The target is a DUF6471 domain-containing protein from Castellaniella.

Target sequence: MKLDTSPVRQSEMLAVVRPYVRGLIRKAMRERGVTYEELAVRLETYGIRTSENTLIQKVNRMEFSGHFLMVCLKALDVEAVDLRELDVIQTVRAKRLRVLG

Starting minibinder sequence: GYEEIAEKLKELEKELEELKEKVKDYPHAGFLETMIDDAISSIEEFLELYKKGKIGELLEQLKDVIEAYGNAIYFVTAIEEEMEEEEEELLN

Backbone model:
Amino acid sequence: MKLDTSPVRQSEMLAVVRPYVRGLIRKAMRERGVTYEELAVRLETYGIRTSENTLIQKVNRMEFSGHFLMVCLKALDVEAVDLRELDVIQTVRAKRLRVLG
Amino acid sequence: GYEEIAEKLKELEKELEELKEKVKDYPHAGFLETMIDDAISSIEEFLELYKKGKIGELLEQLKDVIEAYGNAIYFVTAIEEEMEEEEEELLN
């Protein structure tokens, strides 16, 4: 039973969403056997000029724009992302408030 | 050294693959699998750098491994606790 109906904190949202977005790229690469060297080549055909090292840093640090993410997923042939996977934010908020109380 | 770390990470990768199968029956399974894949991928990146002899990059990559692994375990644990609480509420 939840007792707190306050909005999700920005820190709670970021703790879920940032690693989730990185995980989407990494999971797609792993499932398809695509290396960062190969992804950089694919991104060039979509108009993004980058190197393997730059790409590794961007993904590891989660320092990328929404359009960069969308093109990465497109270049990796990801057909869909189920955003219901982010429903976990509600569960994390509830557990944290109970642990604190 | 890094050789011992690499061997431990190979063992950890195998354990994470097993955990990924286990969480398929959990609430939020898709999210949990994504977090676990984030950790597995970070380990595979470390092992590839080690194989290529890029030793100067290993420390930074190990930090990424620790972060991704910690994220995965945190969320799996949080969901397992929620599952236990829901079971307790049903049993009163």

Every structure and binding outcome here comes from prediction, not measurement.

Q: Binder Asp38 lies against target Arg22, Gly23 and Arg26, forming salt bridges with both arginines. Were the binder to carry D38V, how would it fare relative to the starting design?

A: Likely worse. Val38 keeps only a packing contact with target Arg26, and binder Asp64 also loses its bridge to target Arg22. A hydrocarbon side chain probably cannot stand in for a negative charge between two arginines. The starting design remains the best design so far, and mutations are carried forward only when they improve on it.

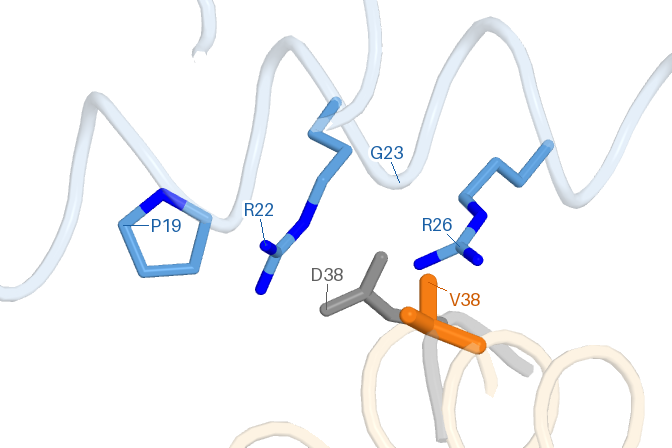
D38V with target Pro19, Arg22, Gly23 and Arg26, showing the old side chain in gray, the new one in orange and the target's residues in blue. Dashes in these pictures mark polar contacts in a single prediction; the discussion ignores those that don't recur across predictions.

Q: Binder Met35 rests on target Pro19 and Tyr20, while binder Glu44 pairs with target Arg30. Do M35N and E44D together weaken the interaction?

A: Yes, they are predicted to weaken it. Asn35 and Asp44 only graze those partners. Both side chains are shorter, and asparagine is a polar substitute against two rings, so either mutation could be responsible.

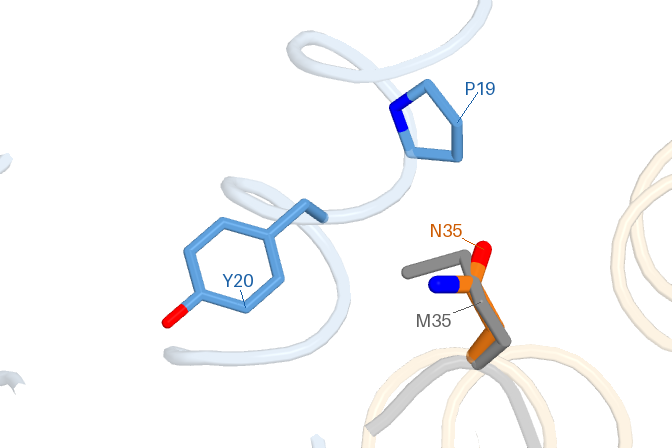
M35N beside target Pro19 and Tyr20.

Q: Binder Tyr74 makes only faint contact with target Val92. What happens to binding with Y74I?

A: Predicted binding stays put. Ile74 just brushes target Val99, and binder Ala78 now meets target Val92. Binder Glu81 and Glu85 lose salt bridges to target Lys95 and Arg98, respectively. Position 74 seems peripheral, and the tyrosine stays.

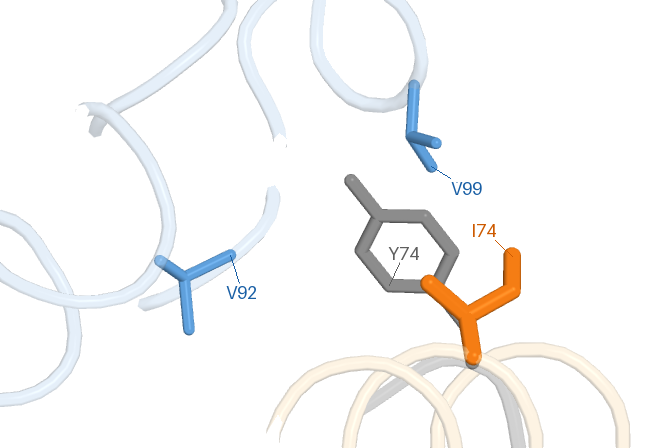
Y74I with target Val92 and Val99.

Q: Binder Met35 covers target Pro19 and Tyr20, binder Ser42 grazes target Arg26, and binder Asp64 bridges target Arg22 and Arg26. Do M35I, S42D and D64F reduce affinity?

A: Yes, computed affinity falls sharply. Asp42 gains a salt bridge to target Arg26, but Ile35 no longer reaches target Tyr20, and Phe64 trades both bridges for a glancing contact with target Asn60. Binder Glu67 also loses its bridge to target Arg22. The losses plausibly outweigh the one new charge pair, though no single mutation can be blamed.

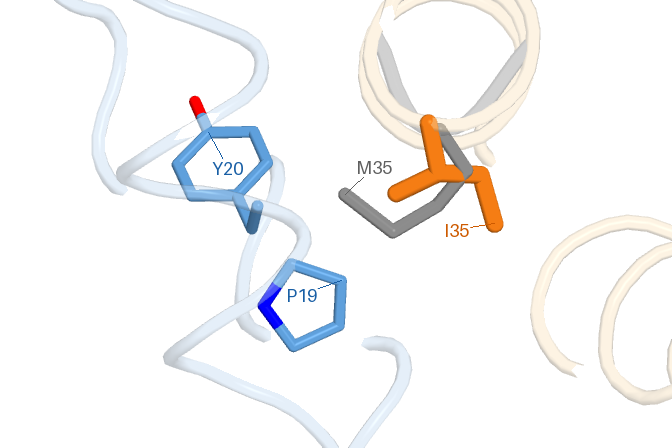
M35I next to target Pro19 and Tyr20.

Q: Binder Glu13 hardly reaches target Arg30, and binder Ala68 sits at the fringe of target Arg22 and Arg26. Is E13Y with A68I an upgrade?

A: No, a predicted downgrade. Tyr13 remains marginal. Ile68 presses against target Arg22, while binder Asp64 and Glu67 lose their salt bridges to the target's arginines. Added bulk at 68 may disrupt this charged network, although the two mutations are not separated.

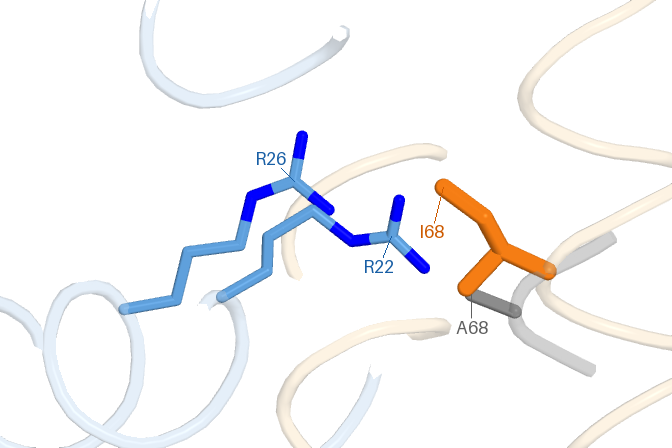
A68I with target Arg22 and Arg26.

Q: Binder Ser42 lightly touches target Arg26, and binder Asp64 pairs with target Arg22 and Arg26. How would a design carrying S42W and D64T compare with the best design so far?

A: Likely far worse. Trp42 spreads across target Arg22, Arg26, Val59 and Asn60, and Thr64 hydrogen-bonds to that asparagine. However, binder Asp38 loses its salt bridge and backbone hydrogen bond to target Arg26, and binder His28 loses its hydrogen bond to target Thr91. The large indole may displace the arginine, but Thr64 could share the blame.

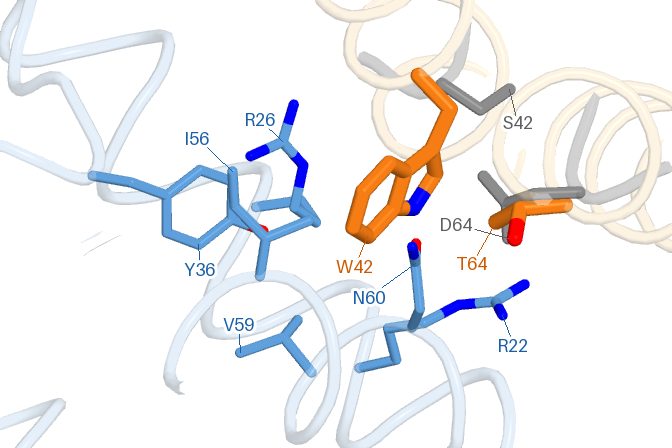
S42W and D64T among target Arg22, Arg26, Tyr36, Ile56, Val59 and Asn60.

Q: Target Arg30 forms a salt bridge with binder Glu17 and leans on binder Ile40. Binder Glu81 lies along target Lys95 and pairs with its charge. Do E17D, I40K and E81Y weaken the interaction?

A: Yes, the modelled interaction weakens greatly. Neither Asp17 nor Tyr81 holds a lasting contact, and Lys40 puts a positive charge beside target Arg30. Repulsion there is a plausible cause, possibly compounded by the lost bridges.

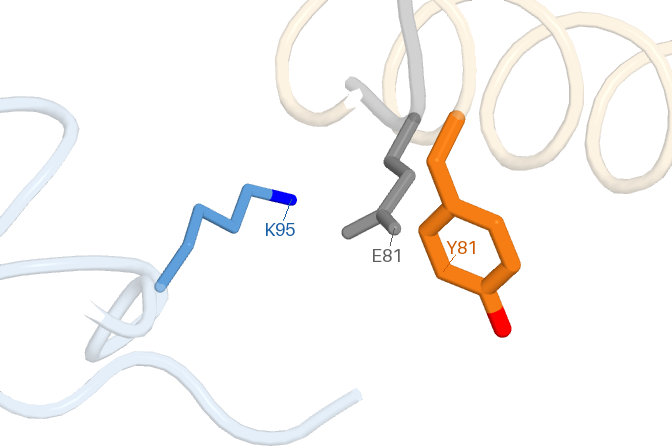
E81Y with target Lys95.

Q: Binder Glu17 offers its negative charge to target Arg30. Does E17R alone reduce the binder's affinity?

A: Yes, predicted affinity drops steeply. Arg17 sits close to target Arg30, turning attraction into repulsion. Binder Glu81 also loses its bridge to target Lys95, but that happens without a clear penalty in the Y74I design, so the charge reversal is the likelier cause.

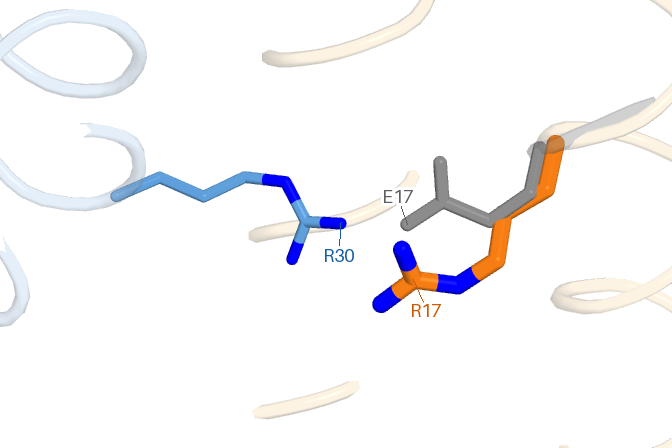
E17R beside target Arg30.

Q: Binder Glu44 forms a salt bridge with target Arg30, while binder Ala68 scarcely meets target Arg22 and Arg26. Is E44A with A68R an upgrade?

A: No, it is computed to be a large downgrade. Ala44 has no stable contact, and Arg68 lies against the like-charged target Arg22. The bridges from binder Asp64 to target Arg26 and from binder Glu67 to target Arg22 disappear. Removing an acid and adding a base probably both suit this positive surface poorly.

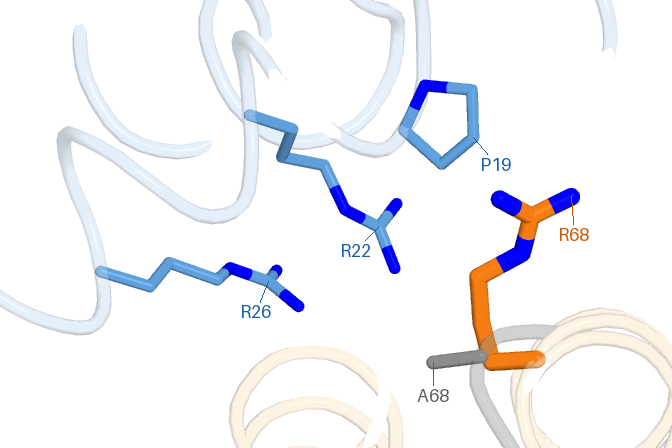
A68R with target Pro19, Arg22 and Arg26.

Q: Binder Phe31 nestles among target Val16, Tyr20, Glu85 and Val88. Were the binder to carry F31Y, how would it fare?

A: Likely on par with the best design so far. Tyr31 keeps the same neighbours and adds a hydrogen bond to the backbone of target Val16. The ring seems to do the work, and the new bond may only repay the cost of taking the hydroxyl out of water. Phe31 stays.

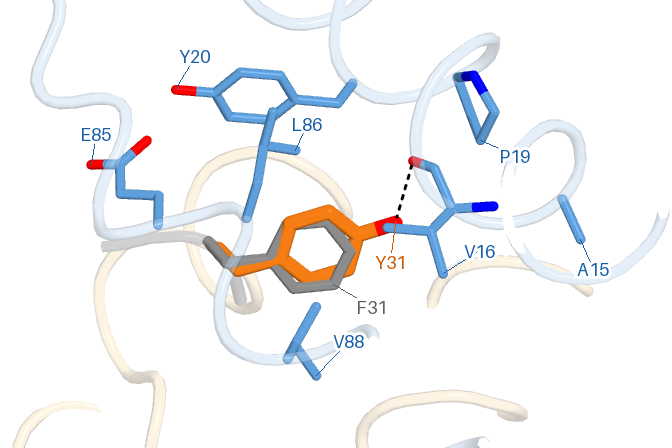
F31Y amid target residues including Val16, Tyr20, Glu85 and Val88.

Q: Binder Thr34 fits against target Tyr20, Gly23 and Leu24, binder Lys52 has no regular partner, and binder Glu67 bridges to target Arg22. Do T34S, K52H and E67K weaken the interaction?

A: Yes, by a wide margin in the prediction. Ser34 only skims the target, and neither His52 nor Lys67 holds a contact. Losing threonine's methyl group probably loosens the packing, while the charge reversal at 67 removes a salt bridge. Their separate costs are unknown.

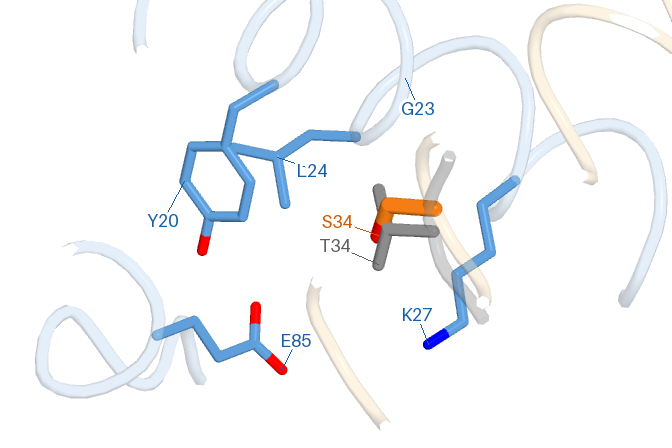
T34S with target Tyr20, Gly23, Leu24, Lys27 and Glu85.

Q: The binder's own Glu85 forms salt bridges with target Lys95 and Arg98. What happens to binding on introducing E85Q?

A: Binding is expected to hold steady. Gln85 gives up both bridges and only brushes target Arg98. Charge pairs near the end of the binder's last helix may be too exposed to water to contribute much. The mutation is not kept.

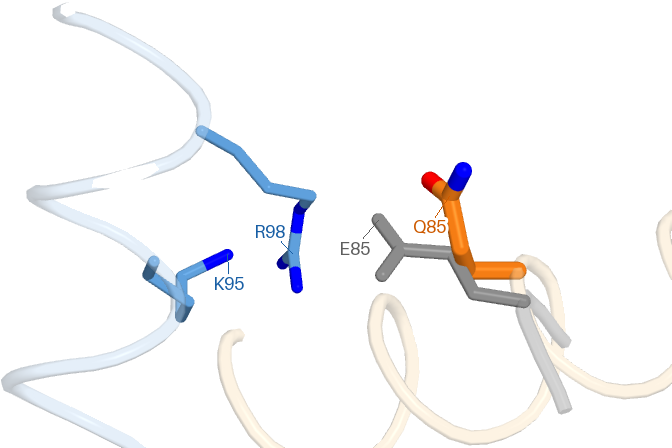
E85Q with target Lys95 and Arg98.

Q: Binder Thr34 contacts target Tyr20, Gly23 and Leu24. Binder Asp37 rests on target Lys27 and bridges to target Arg30, but lies near the like-charged target Glu31. Do T34V and D37E reduce affinity?

A: No, predicted affinity increases. Val34 keeps the same neighbours, with a methyl replacing the hydroxyl, which probably suits this nonpolar patch. Glu37 retains both favourable contacts while escaping target Glu31, and binder Glu33 now meets target Lys27. Either mutation could supply the gain, and both are carried forward in the best design so far.

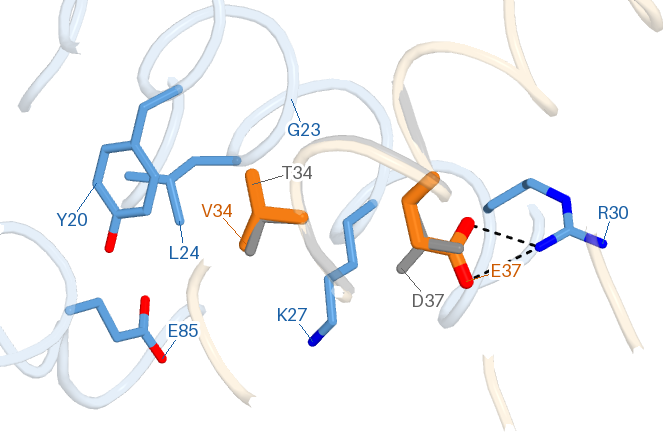
T34V and D37E with target Tyr20, Gly23, Leu24, Lys27, Arg30 and Glu85.

Q: Binder Asp64 still forms salt bridges with target Arg22 and Arg26. Is D64S an upgrade?

A: Yes, a predicted upgrade. Ser64 hydrogen-bonds to target Arg26 and Asn60 and sits snugly against the latter. Nearby, binder Glu60 gains a salt bridge to target Arg61, and binder Gln61 a hydrogen bond to target Asn60. A small polar residue may let this stretch of the third helix settle against the target. Threonine also reaches that asparagine in the earlier, much poorer design, but there it comes with Trp42. D64S joins the best design so far.

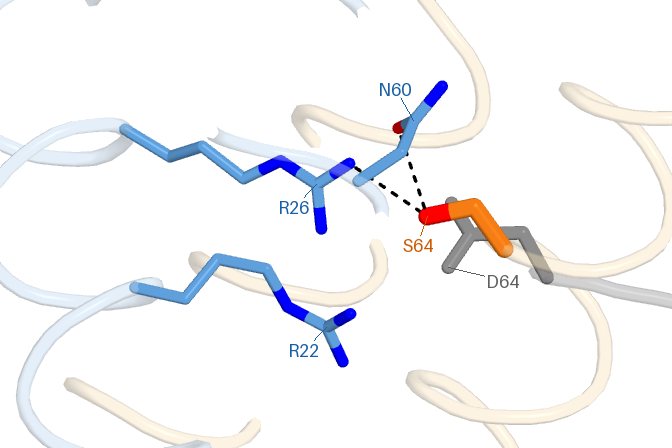
D64S with target Arg22, Arg26 and Asn60.

Q: Binder Glu57 just reaches target Asn53, while binder Glu60 and Glu67 pair with target Arg61 and Arg22, respectively. With E57M, E60D and E67D, how would the binder fare against the best design so far?

A: Likely better. Met57 lies against target Asn53 and Ile56. Both shortened acids keep their salt bridges, Asp60 adds a hydrogen bond to target Asn60, and binder Lys54 gains one to target Asn53. The benefit plausibly comes from extending the interface while preserving its charge pairs, though no mutation is tested alone. All three are carried forward.

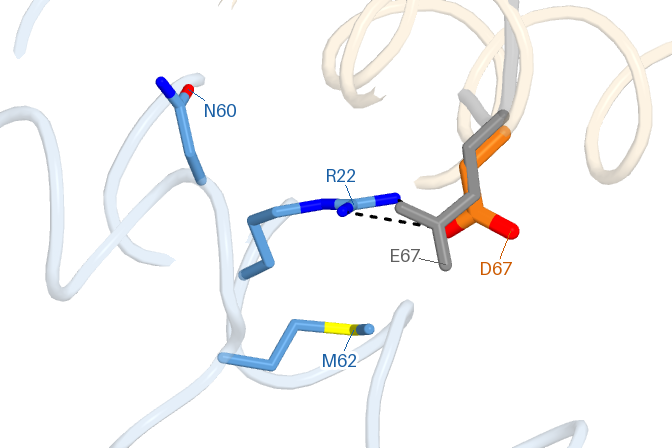
E67D with target Arg22, Asn60 and Met62.

Q: Binder Glu17 retains its salt bridge to target Arg30. Does E17D on its own weaken the interaction?

A: No, the modelled interaction is essentially unaffected. Asp17 only grazes target Arg30, which still has binder Glu37 and Glu44 as partners. This suggests that E17R suffers from repulsion more than from a missing bridge. It also points toward I40K or E81Y in the earlier triple mutant, although the background now differs. Glu17 stays.

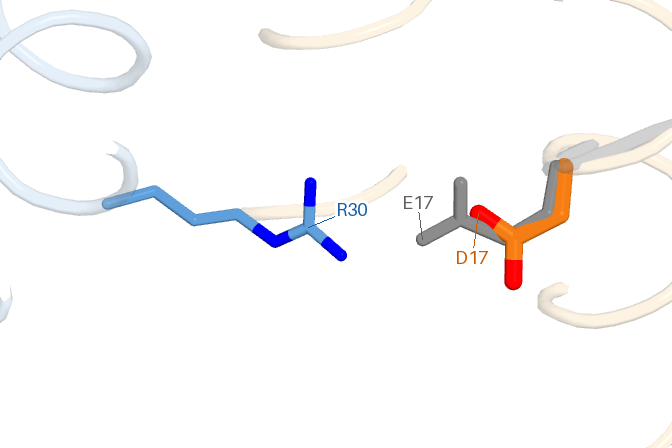
E17D with target Arg30.

Q: Binder Ser41 rests against target Arg26. What happens to binding with S41G?

A: Computed binding stays about the same. Gly41 makes only slight contact with target Arg26 and Arg30, while binder Asp38 picks up a backbone hydrogen bond to target Arg26. The serine's contact may be minor, or the new bond may offset its loss. The mutation is not kept.

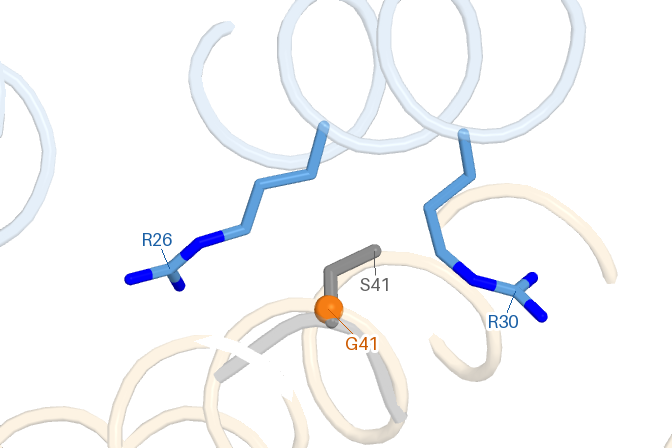
S41G with target Arg26 and Arg30.

The best design overall carries T34V, D37E, E57M, E60D, D64S and E67D. It is predicted to bind far better than the starting design, and its interface is modelled with confidence.

Final sequence: GYEEIAEKLKELEKELEELKEKVKDYPHAGFLEVMIEDAISSIEEFLELYKKGKIGMLLDQLKSVIDAYGNAIYFVTAIEEEMEEEEEELLN

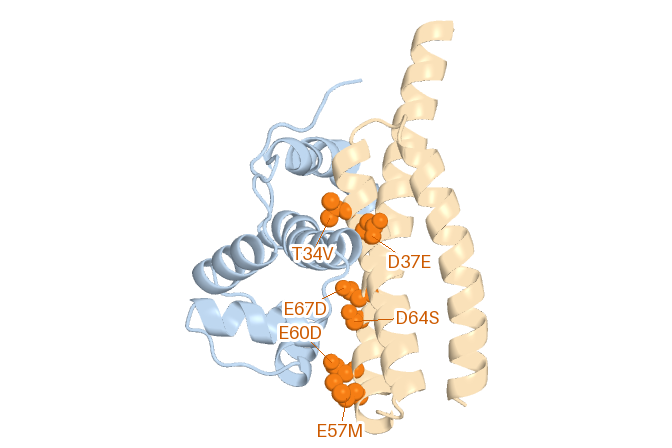
The whole final complex, with the target in pale blue, the binder in pale orange and the side chains that differ from the start as orange spheres.

The predictions favor a binder that meets target Arg22, Arg26 and Arg30 with acids. On the binder, Asp38 pairs with the first two, Asp67 and Glu45 support it, and Glu37 and Glu44 engage the third. Not every salt bridge is needed: those from binder positions 17 and 85 appear dispensable, and position 64 does better with a small hydrogen-bonding serine than with aspartate.

Beside these charges, the predictions favor nonpolar packing around target Val16, Pro19, Tyr20 and Leu24, supplied by an aromatic ring at binder position 31, valine at 34 and methionine at 35. Binder Met57 and Asp60 extend the interface toward target Asn53, Ile56, Asn60 and Arg61. The evidence for positions 34, 35, 57 and 60 comes only from combined mutations, as does that for 37, 44 and 67.

The predictions argue against a hydrophobic replacement for binder Asp38 and against new positive charges facing the target's arginines, most clearly at binder position 17 and probably at 40, 67 and 68. Designs with bulky side chains at 42, 64 or 68, or with reduced packing at 34 or 35, also fare poorly. Extra contact seems to help only when the charged network around those arginines is largely preserved.